# Tuning a minibinder against a Lichenihabitans response regulator

The target was a response regulator from Lichenihabitans, possibly a single domain of the full protein.

Target sequence: MDVRPTILVVDDEILLAEVACDIIDSAGMKAVFRRSIADALSYMAEHADNTVALFTDINLTSPMSGIELAVYVAEEWPHVAICVTSGISLDRPTRIPDKASFLTKPWRHEDILVFAETACGQPKAAG

The site was mostly helical. One stretch of the target offered the nonpolar I14, L15, L16, V19 and I23 alongside the acidic E13, E18, D22 and D25, with S26 at its end. A second contributed W107, H109, E110, L113, V114 and E117.

Starting binder, 65 residues: MPSSRYRLSKKTYDKLLKKLRNYRKILEDFYEELGFEDGLSEEEREMMEKVERVYELILEILKEQ

In silico complex, binder last:
């Protein structure tokens, strides 16, 4: 069974997400891709314990945006590191969680690898 | 700055190289069959723009390796 820590990638742009997943795999981490918030939340409901990070685009299919997904994940699973990406906004949105990092598209592969390294090194919240 | 730990594995490098070649061929075939961008529906134009962006992203990543 694959026990590598997981990064959940959420983006409705399939081709771009596949590149991000390949880069995450290069870091020795498991990448899981979902196209919608509903599918992302279904994954988290079942697999949150092994998920160390969320890498989500802001512009996802309605009615919830990637910002709202990031806020919900930050509240429900505090151990999860969060990165929010955007192809439109040049500035960090004020509504994303304070702990979340922000990347503009096109991101560089090093940006993803730095995020993955940071997520893997974060201590879990005390239990 | 130790950037060497951010190099791609050979497996991933080879996957991206294959994707680069596939996307280049898709773009070449598409423009060859339809000519320049004239005659593309809005949906087709948007799809080709997405393929072009990912192609350029992969090209930049591989150049850094």
């Amino acid at each position: 069974m694959d026990v590598r820590p997981t990064i959940l990638v959420v983006d409705d742009e399939i081709l771009l997400a596949e590149v991000a997943c390949d880069i995450i795999d290069s870091a020795g981490m498991k990448a899981v891709f979902r196209r919608s918030i509903a599918d992302a939340l279904s994954y988290m409901a079942e697999h949150a314990d092994n998920t160390v990070a969320l890498f989500t685009d802001i512009n996802l299919t309605s009615p919830m945006s990637g910002i709202e997904l990031a806020v919900y994940v930050a509240e429900e699973w505090p151990h999860v590191a969060i990165c929010v990406t955007s192809g439109i906004s040049l500035d960090r949105p004020t509504r994303i969680p304070d702990k979340a990092s922000f990347l503009t598209k096109p991101w560089r592969h090093e940006d993803i690898l730095v995020f993955a390294e940071t997520a893997c090194g974060q201590p879990k919240a005390a239990g | 700055m130790p950037s060497s730990r951010y190099r791609l594995s050979k497996k991933t490098y080879d996957k991206l190289l294959k994707k680069l070649r596939n996307y280049r061929k898709i773009l070449e075939d598409f423009y060859e069959e339809l000519g320049f961008e004239d005659g593309l529906s809005e949906e087709e134009r948007e799809m080709m723009e997405k393929v072009e962006r990912v192609y350029e992203l992969i090209l930049e990543i591989l150049k850094e390796q």

The binder laid its N-terminal loop against target S26 and the region from H109 to E117. Its first helix faced target D22 and L15, and its second ran from target L15 to H109. Every structure and binding effect described here was computed, and none was measured. Each mutant was made from the working design, the best one up to that point, and compared with it.

## 1. L8H/E64R

Swapped into the working design, L8H/E64R was predicted to impair binding severely. Binder L8 had packed against target H109, while binder E64 had hydrogen-bonded to that histidine and formed a salt bridge with target R108. The mutant had no reliable docked structure, so its contacts were unknown. Histidine may have been too polar at position 8, or the new arginine may have repelled R108.

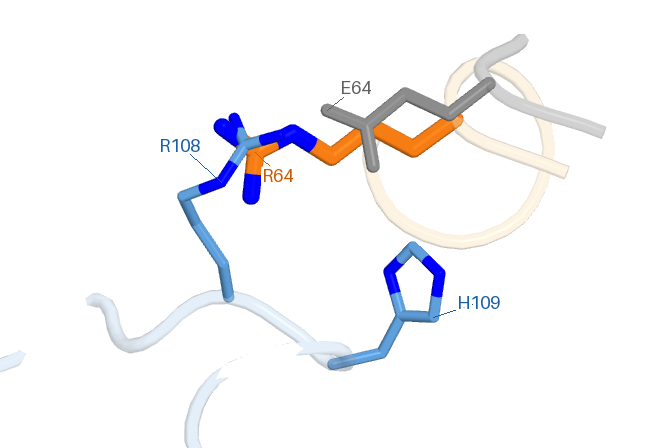
E64R near target R108 and H109, overlaid on the earlier pose, with the old side chain gray, the new one orange and target residues blue. These views use one predicted model apiece and draw its polar contacts as dashes; the discussion ignores those that don't recur across predictions.

## 2. Y6G/K15E

The affinity of Y6G/K15E was estimated to be far below that of the working design. Binder Y6 had rested on target E110, L113 and V114 and hydrogen-bonded to E117, whereas binder K15 only grazed target D22. Glycine removed the whole ring, and glutamate brought a negative charge toward an aspartate. Either could explain why the complex could no longer be modelled with confidence.

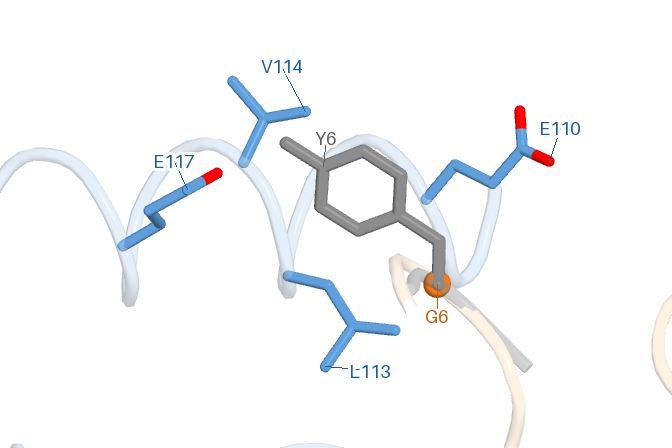
Y6G superimposed on the earlier pose, beside target E110, L113, V114 and E117.

## 3. Y6K/T12R

Y6K/T12R was expected to bind much less tightly than the working design. Besides replacing the binder's Y6 ring, it changed binder T12, which had nestled against target D22 and S26 and hydrogen-bonded to the D22 backbone. Both new residues were positive and near acids, yet no convincing pose emerged. Shape probably mattered more than charge at one or both positions.

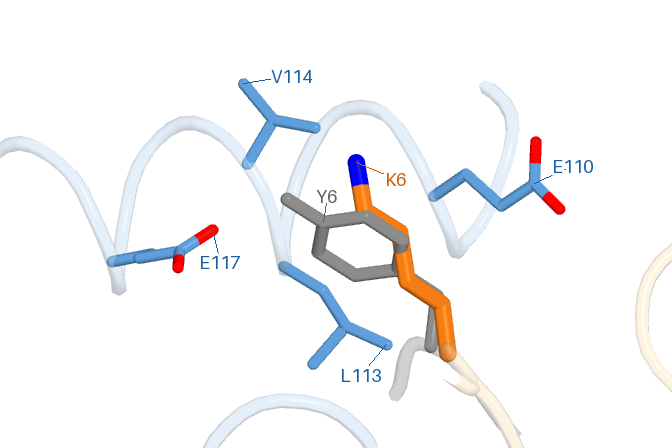
Y6K set on the earlier pose, with target E110, L113, V114 and E117.

## 4. K15H/I58P

For K15H/I58P, the computed verdict on binding was much worse. Binder I58 had packed on target V19 from the second helix, where proline would remove a backbone hydrogen bond and could introduce a kink. That seemed the likelier reason the placement became uncertain, although histidine at binder position 15 also gave up most of the positive charge near target D22.

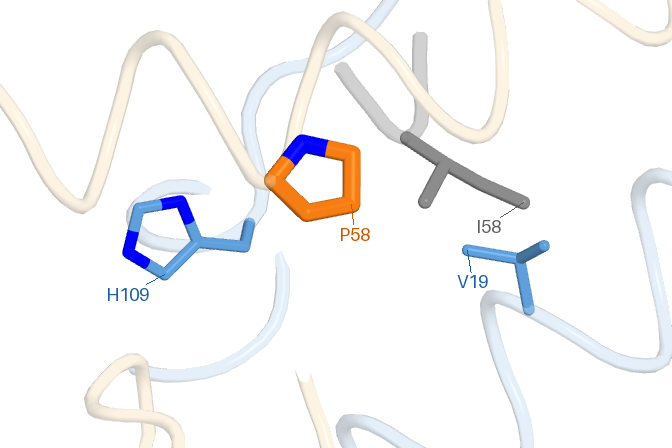
I58P overlaid on the earlier pose, near target V19 and H109.

## 5. R5Y/L8D

Relative to the working design, R5Y/L8D made the predicted interaction far weaker. Tyrosine could not reproduce the salt bridge from binder R5 to target E117, and aspartate put a charge where binder L8 had lain against target H109. Burying a carboxylate is costly, but without a trustworthy pose the two effects could not be separated.

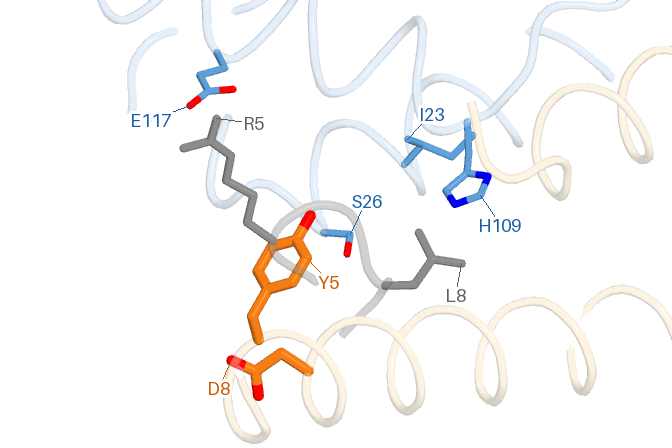
R5Y and L8D on the earlier pose, with target I23, S26, H109 and E117.

## 6. T12F/Y23H

T12F/Y23H sharply reduced modelled binding. Phenylalanine lacked the hydroxyl of binder T12 and, like the earlier arginine, needed much more room beside target D22 and S26. Histidine offered target L15 a smaller, more polar ring than binder Y23 had. Crowding at position 12 was a plausible cause, though no dependable complex was available to confirm it.

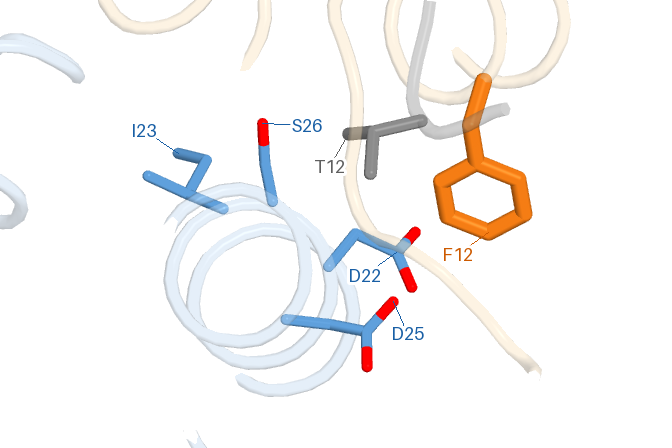
T12F superimposed on the earlier pose, beside target D22, I23, D25 and S26.

## 7. T12M/L16I

The estimated affinity of T12M/L16I fell far short of the working design's. Binder T12 and L16 had both packed on target D22. Methionine, though flexible, was again longer than threonine and could not donate its hydrogen bond, while isoleucine moved the side-chain branch closer to the helix backbone. The mutant's position was poorly defined, perhaps because this patch needed a close fit.

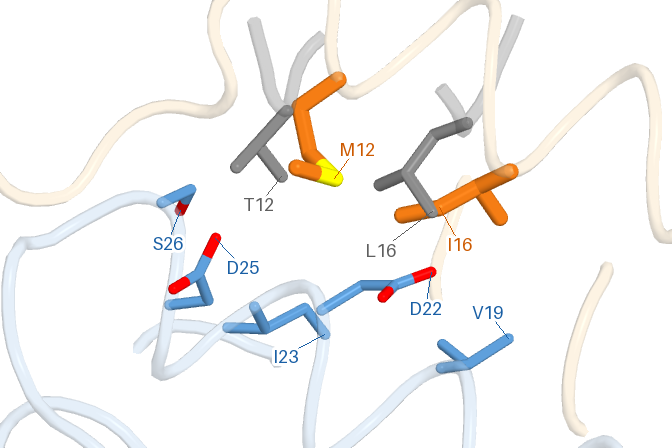
T12M and L16I with target V19, D22, I23, D25 and S26.

## 8. L16R/K50E

L16R/K50E was predicted to bind far more weakly than the working design. Binder L16 had lain against target D22, and binder K50 had only brushed target E13. Arginine might have paired with D22, but no credible docking resulted. It may have been too long and polar for the leucine's place, and the new glutamate may have repelled E13.

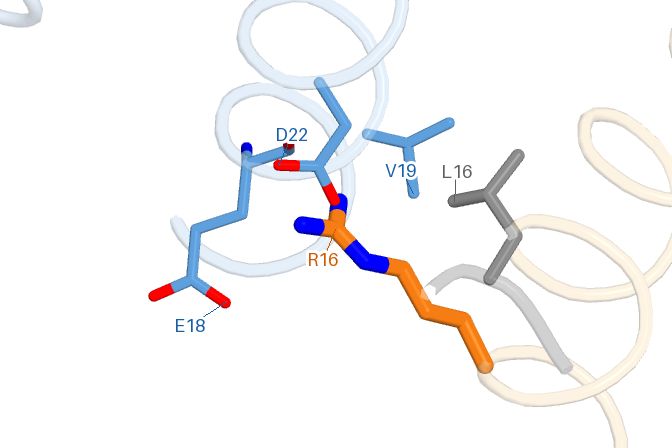
L16R placed on the earlier pose, near target E18, V19 and D22.

## 9. Y23F/I58Q

With Y23F/I58Q, the computed binding verdict was greatly worsened. Phenylalanine kept the ring that binder Y23 had set against target L15, but glutamine brought a polar amide to the spot where binder I58 had met target V19. The pose was unreliable. Together with the proline mutant, this suggested that position 58 needed a nonpolar residue compatible with a helix, though neither swap was tested alone.

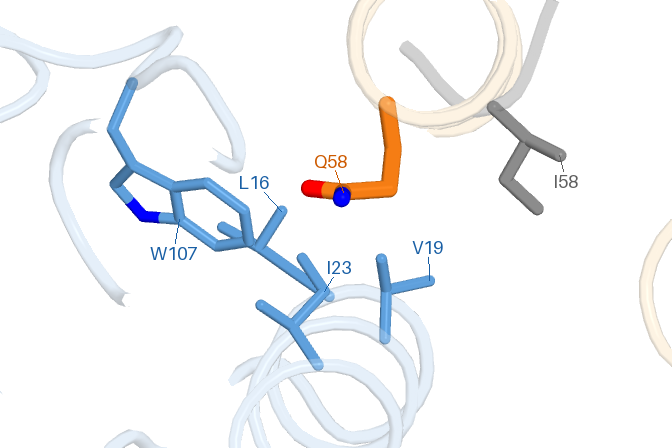
I58Q overlaid on the earlier pose, with target L16, V19, I23 and W107.

## 10. S3N/K15R

Relative to the working design, S3N/K15R made the predicted interaction stronger. Where binder K15 had hardly reached target D22, R15 formed a salt bridge with it, presumably helped by arginine's longer reach and broad guanidinium group. Binder position 3 made no lasting target contact before or after, and binder Y23 lost its packing on target L15. The contacts pointed to the arginine, but a contribution from N3 could not be excluded. Both swaps were carried forward.

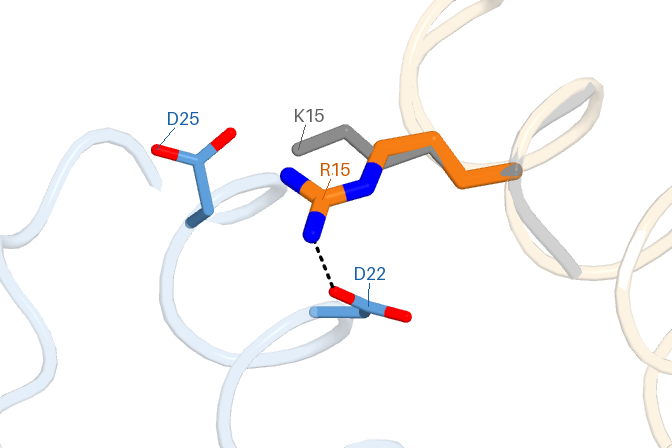
K15R beside target D22 and D25.

## 11. K50Q/E64T

Added to the new working design, K50Q/E64T boosted modelled binding. Binder K50 had scarcely met target E13, whereas Q50 packed on target E13 and L15 and hydrogen-bonded to the backbone of I14 and L15. A neutral amide suits exposed backbone because it can both donate and accept hydrogen bonds.

Binder T64 kept the packing on target H109. It gave up E64's salt bridge to target R108, but also removed a negative charge close to target E110. Binder Y23 regained its contact with target L15 as well. New hydrogen bonds and relief of repulsion could each have helped, and the pair joined the working design.

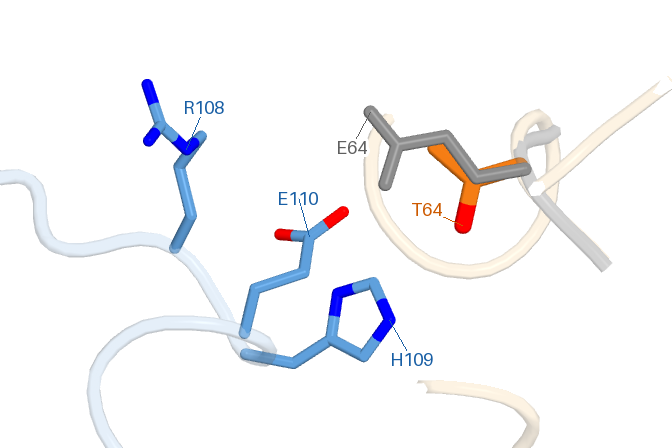
E64T with target R108, H109 and E110.

## 12. S9N/R24K

The affinity of S9N/R24K was estimated to be close to that of the working design. Binder N9 packed on target S26 and hydrogen-bonded to it through the backbone, just as S9 had, and such a bond need not depend on the side chain. Neither arginine nor lysine at binder position 24 engaged the target consistently. The swaps were not kept.

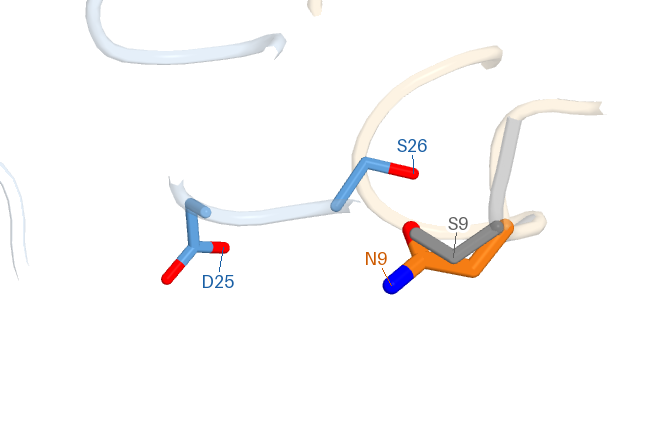
S9N beside target D25 and S26.

## 13. L16I/I61F

L16I/I61F was expected to hold the target much less tightly than the working design. Binder L16 by now packed on target V19 as well as D22, and binder I61 lay against target H109. Phenylalanine can stack with histidine, but this mutant could not be placed with any certainty. The ring may have been too bulky, or isoleucine may have fitted poorly at position 16.

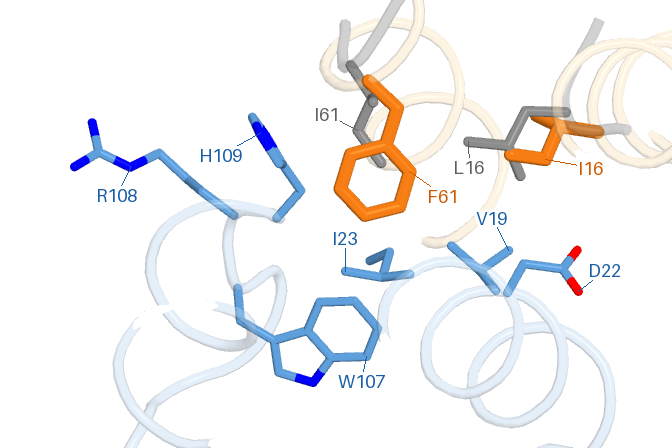
I61F and L16I with target V19, D22, I23, W107, R108 and H109.

## 14. K19Y/Y23F

For K19Y/Y23F, the predicted verdict on binding was far worse. Tyrosine removed the charge that binder K19 had used to pair with target D22, a likely reason for the lack of a well-defined complex. Y23F looked milder, since it kept a ring for target L15. Still, both mutants carrying it fared badly, so the hydroxyl of binder Y23 could not be assumed dispensable.

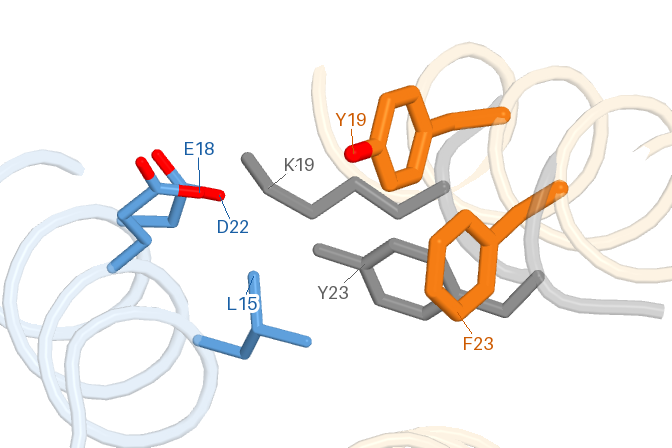
K19Y and Y23F on the earlier pose, with target L15, E18 and D22.

## 15. R5K/L16I

R5K/L16I made the computed interaction much weaker than the working design's. Binder R5 now made only glancing contact with target E117, and lysine preserved its charge. Suspicion therefore fell on L16I, which had accompanied a loss of reliable docking with every partner swap. Isoleucine's branching may have spoiled the fit against target V19 and D22, or strained the binder's helix.

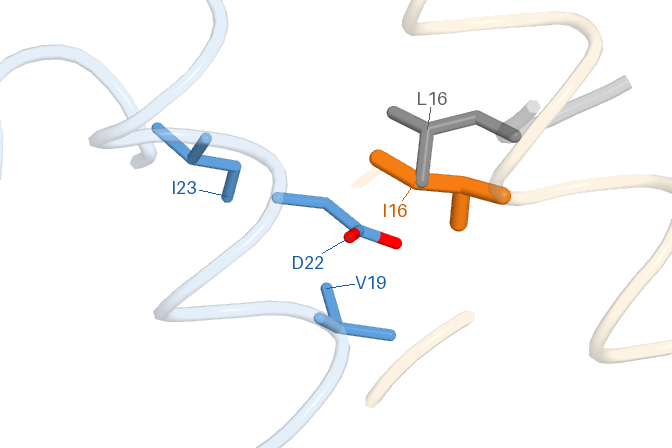
L16I near target V19, D22 and I23.

## 16. R15K/I61L

Introducing R15K/I61L was predicted to weaken binding greatly. In the working design, binder R15 formed salt bridges with both target D22 and D25, and binder I61 packed on target H109. Lysine would struggle to span both acids, but the starting binder had docked with lysine there. The absence of a convincing pose thus hinted that leucine's altered shape at position 61 also mattered.

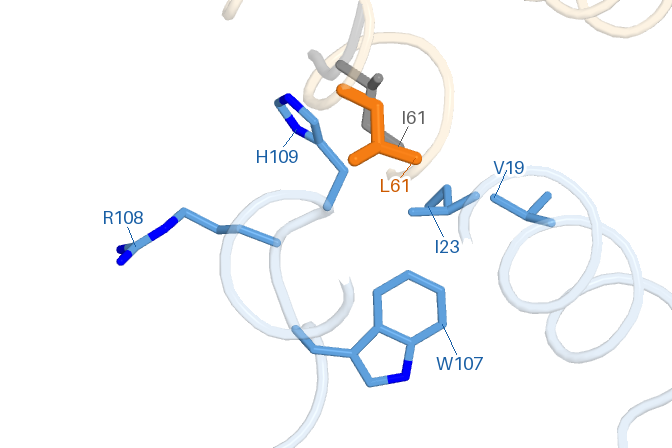
I61L superimposed on the earlier pose, with target V19, I23, W107, R108 and H109.

## 17. L8H/M47H

The affinity of L8H/M47H was estimated to lie far below the working design's. Binder L8 had packed on target H109, while binder M47 only skimmed target L15. No dependable pose was found. As in the earlier L8H and L8D mutants, a polar residue had replaced the leucine, which suggested a need for nonpolar packing there, though M47H may have contributed.

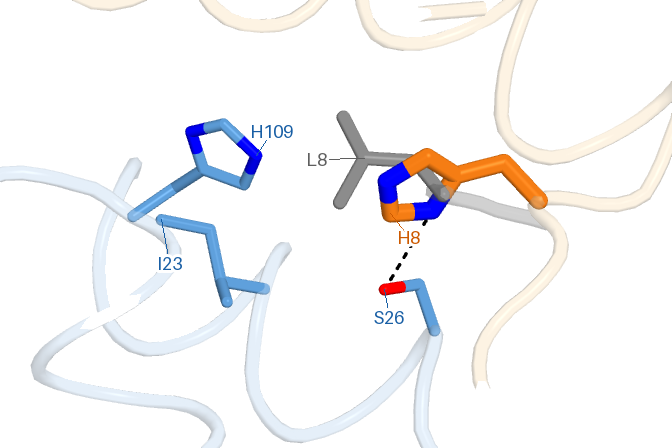
L8H with target I23, S26 and H109.

## What this target wants

The best design was mutant 11, which carried S3N/K15R/K50Q/E64T. It was predicted to bind better than the starting binder, with a confidently modelled interface.

Final sequence: MPNSRYRLSKKTYDRLLKKLRNYRKILEDFYEELGFEDGLSEEEREMMEQVERVYELILEILKTQ

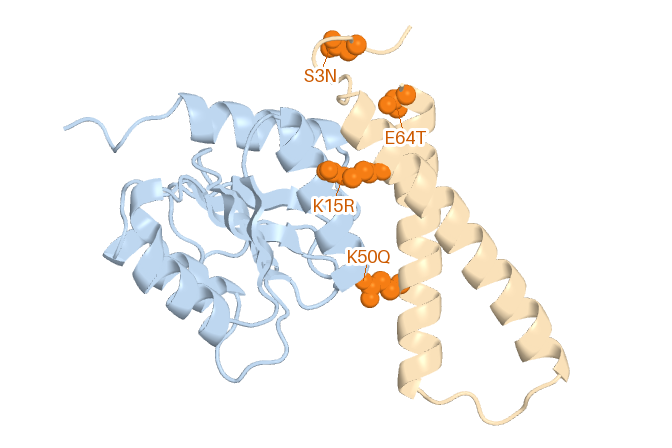
The final complex, with the target pale blue, the binder pale orange and the side chains that differ from the start as orange spheres.

Because swaps came in pairs, preferences at single positions remained inferences. The predictions favored positive charge facing the target's acids: binder R15 against D22 and D25, K19 against D22, and R53 against E13. They also favored neutral polar residues at binder positions 50 and 64, with glutamine reaching the backbone of target I14 and L15 and threonine resting on target H109.

Elsewhere they favored keeping the original fit. That meant the aromatic binder Y6 on target E110, L113 and V114, the small T12 by target D22 and S26, and leucine at binder position 16 over target V19. Binder L8 and I61 supplied nonpolar packing on target H109, as did I58 on V19 and Y23 on L15. Binder V51, V54 and L57, never varied, covered target L15, L16 and W107.

The predictions argued against bulk at binder position 12, polar residues at 8 or 58, proline in the second helix, and new acids facing target D22 or E13. Even exchanges between leucine and isoleucine at binder positions 16 and 61 appeared only in mutants with much weaker computed binding.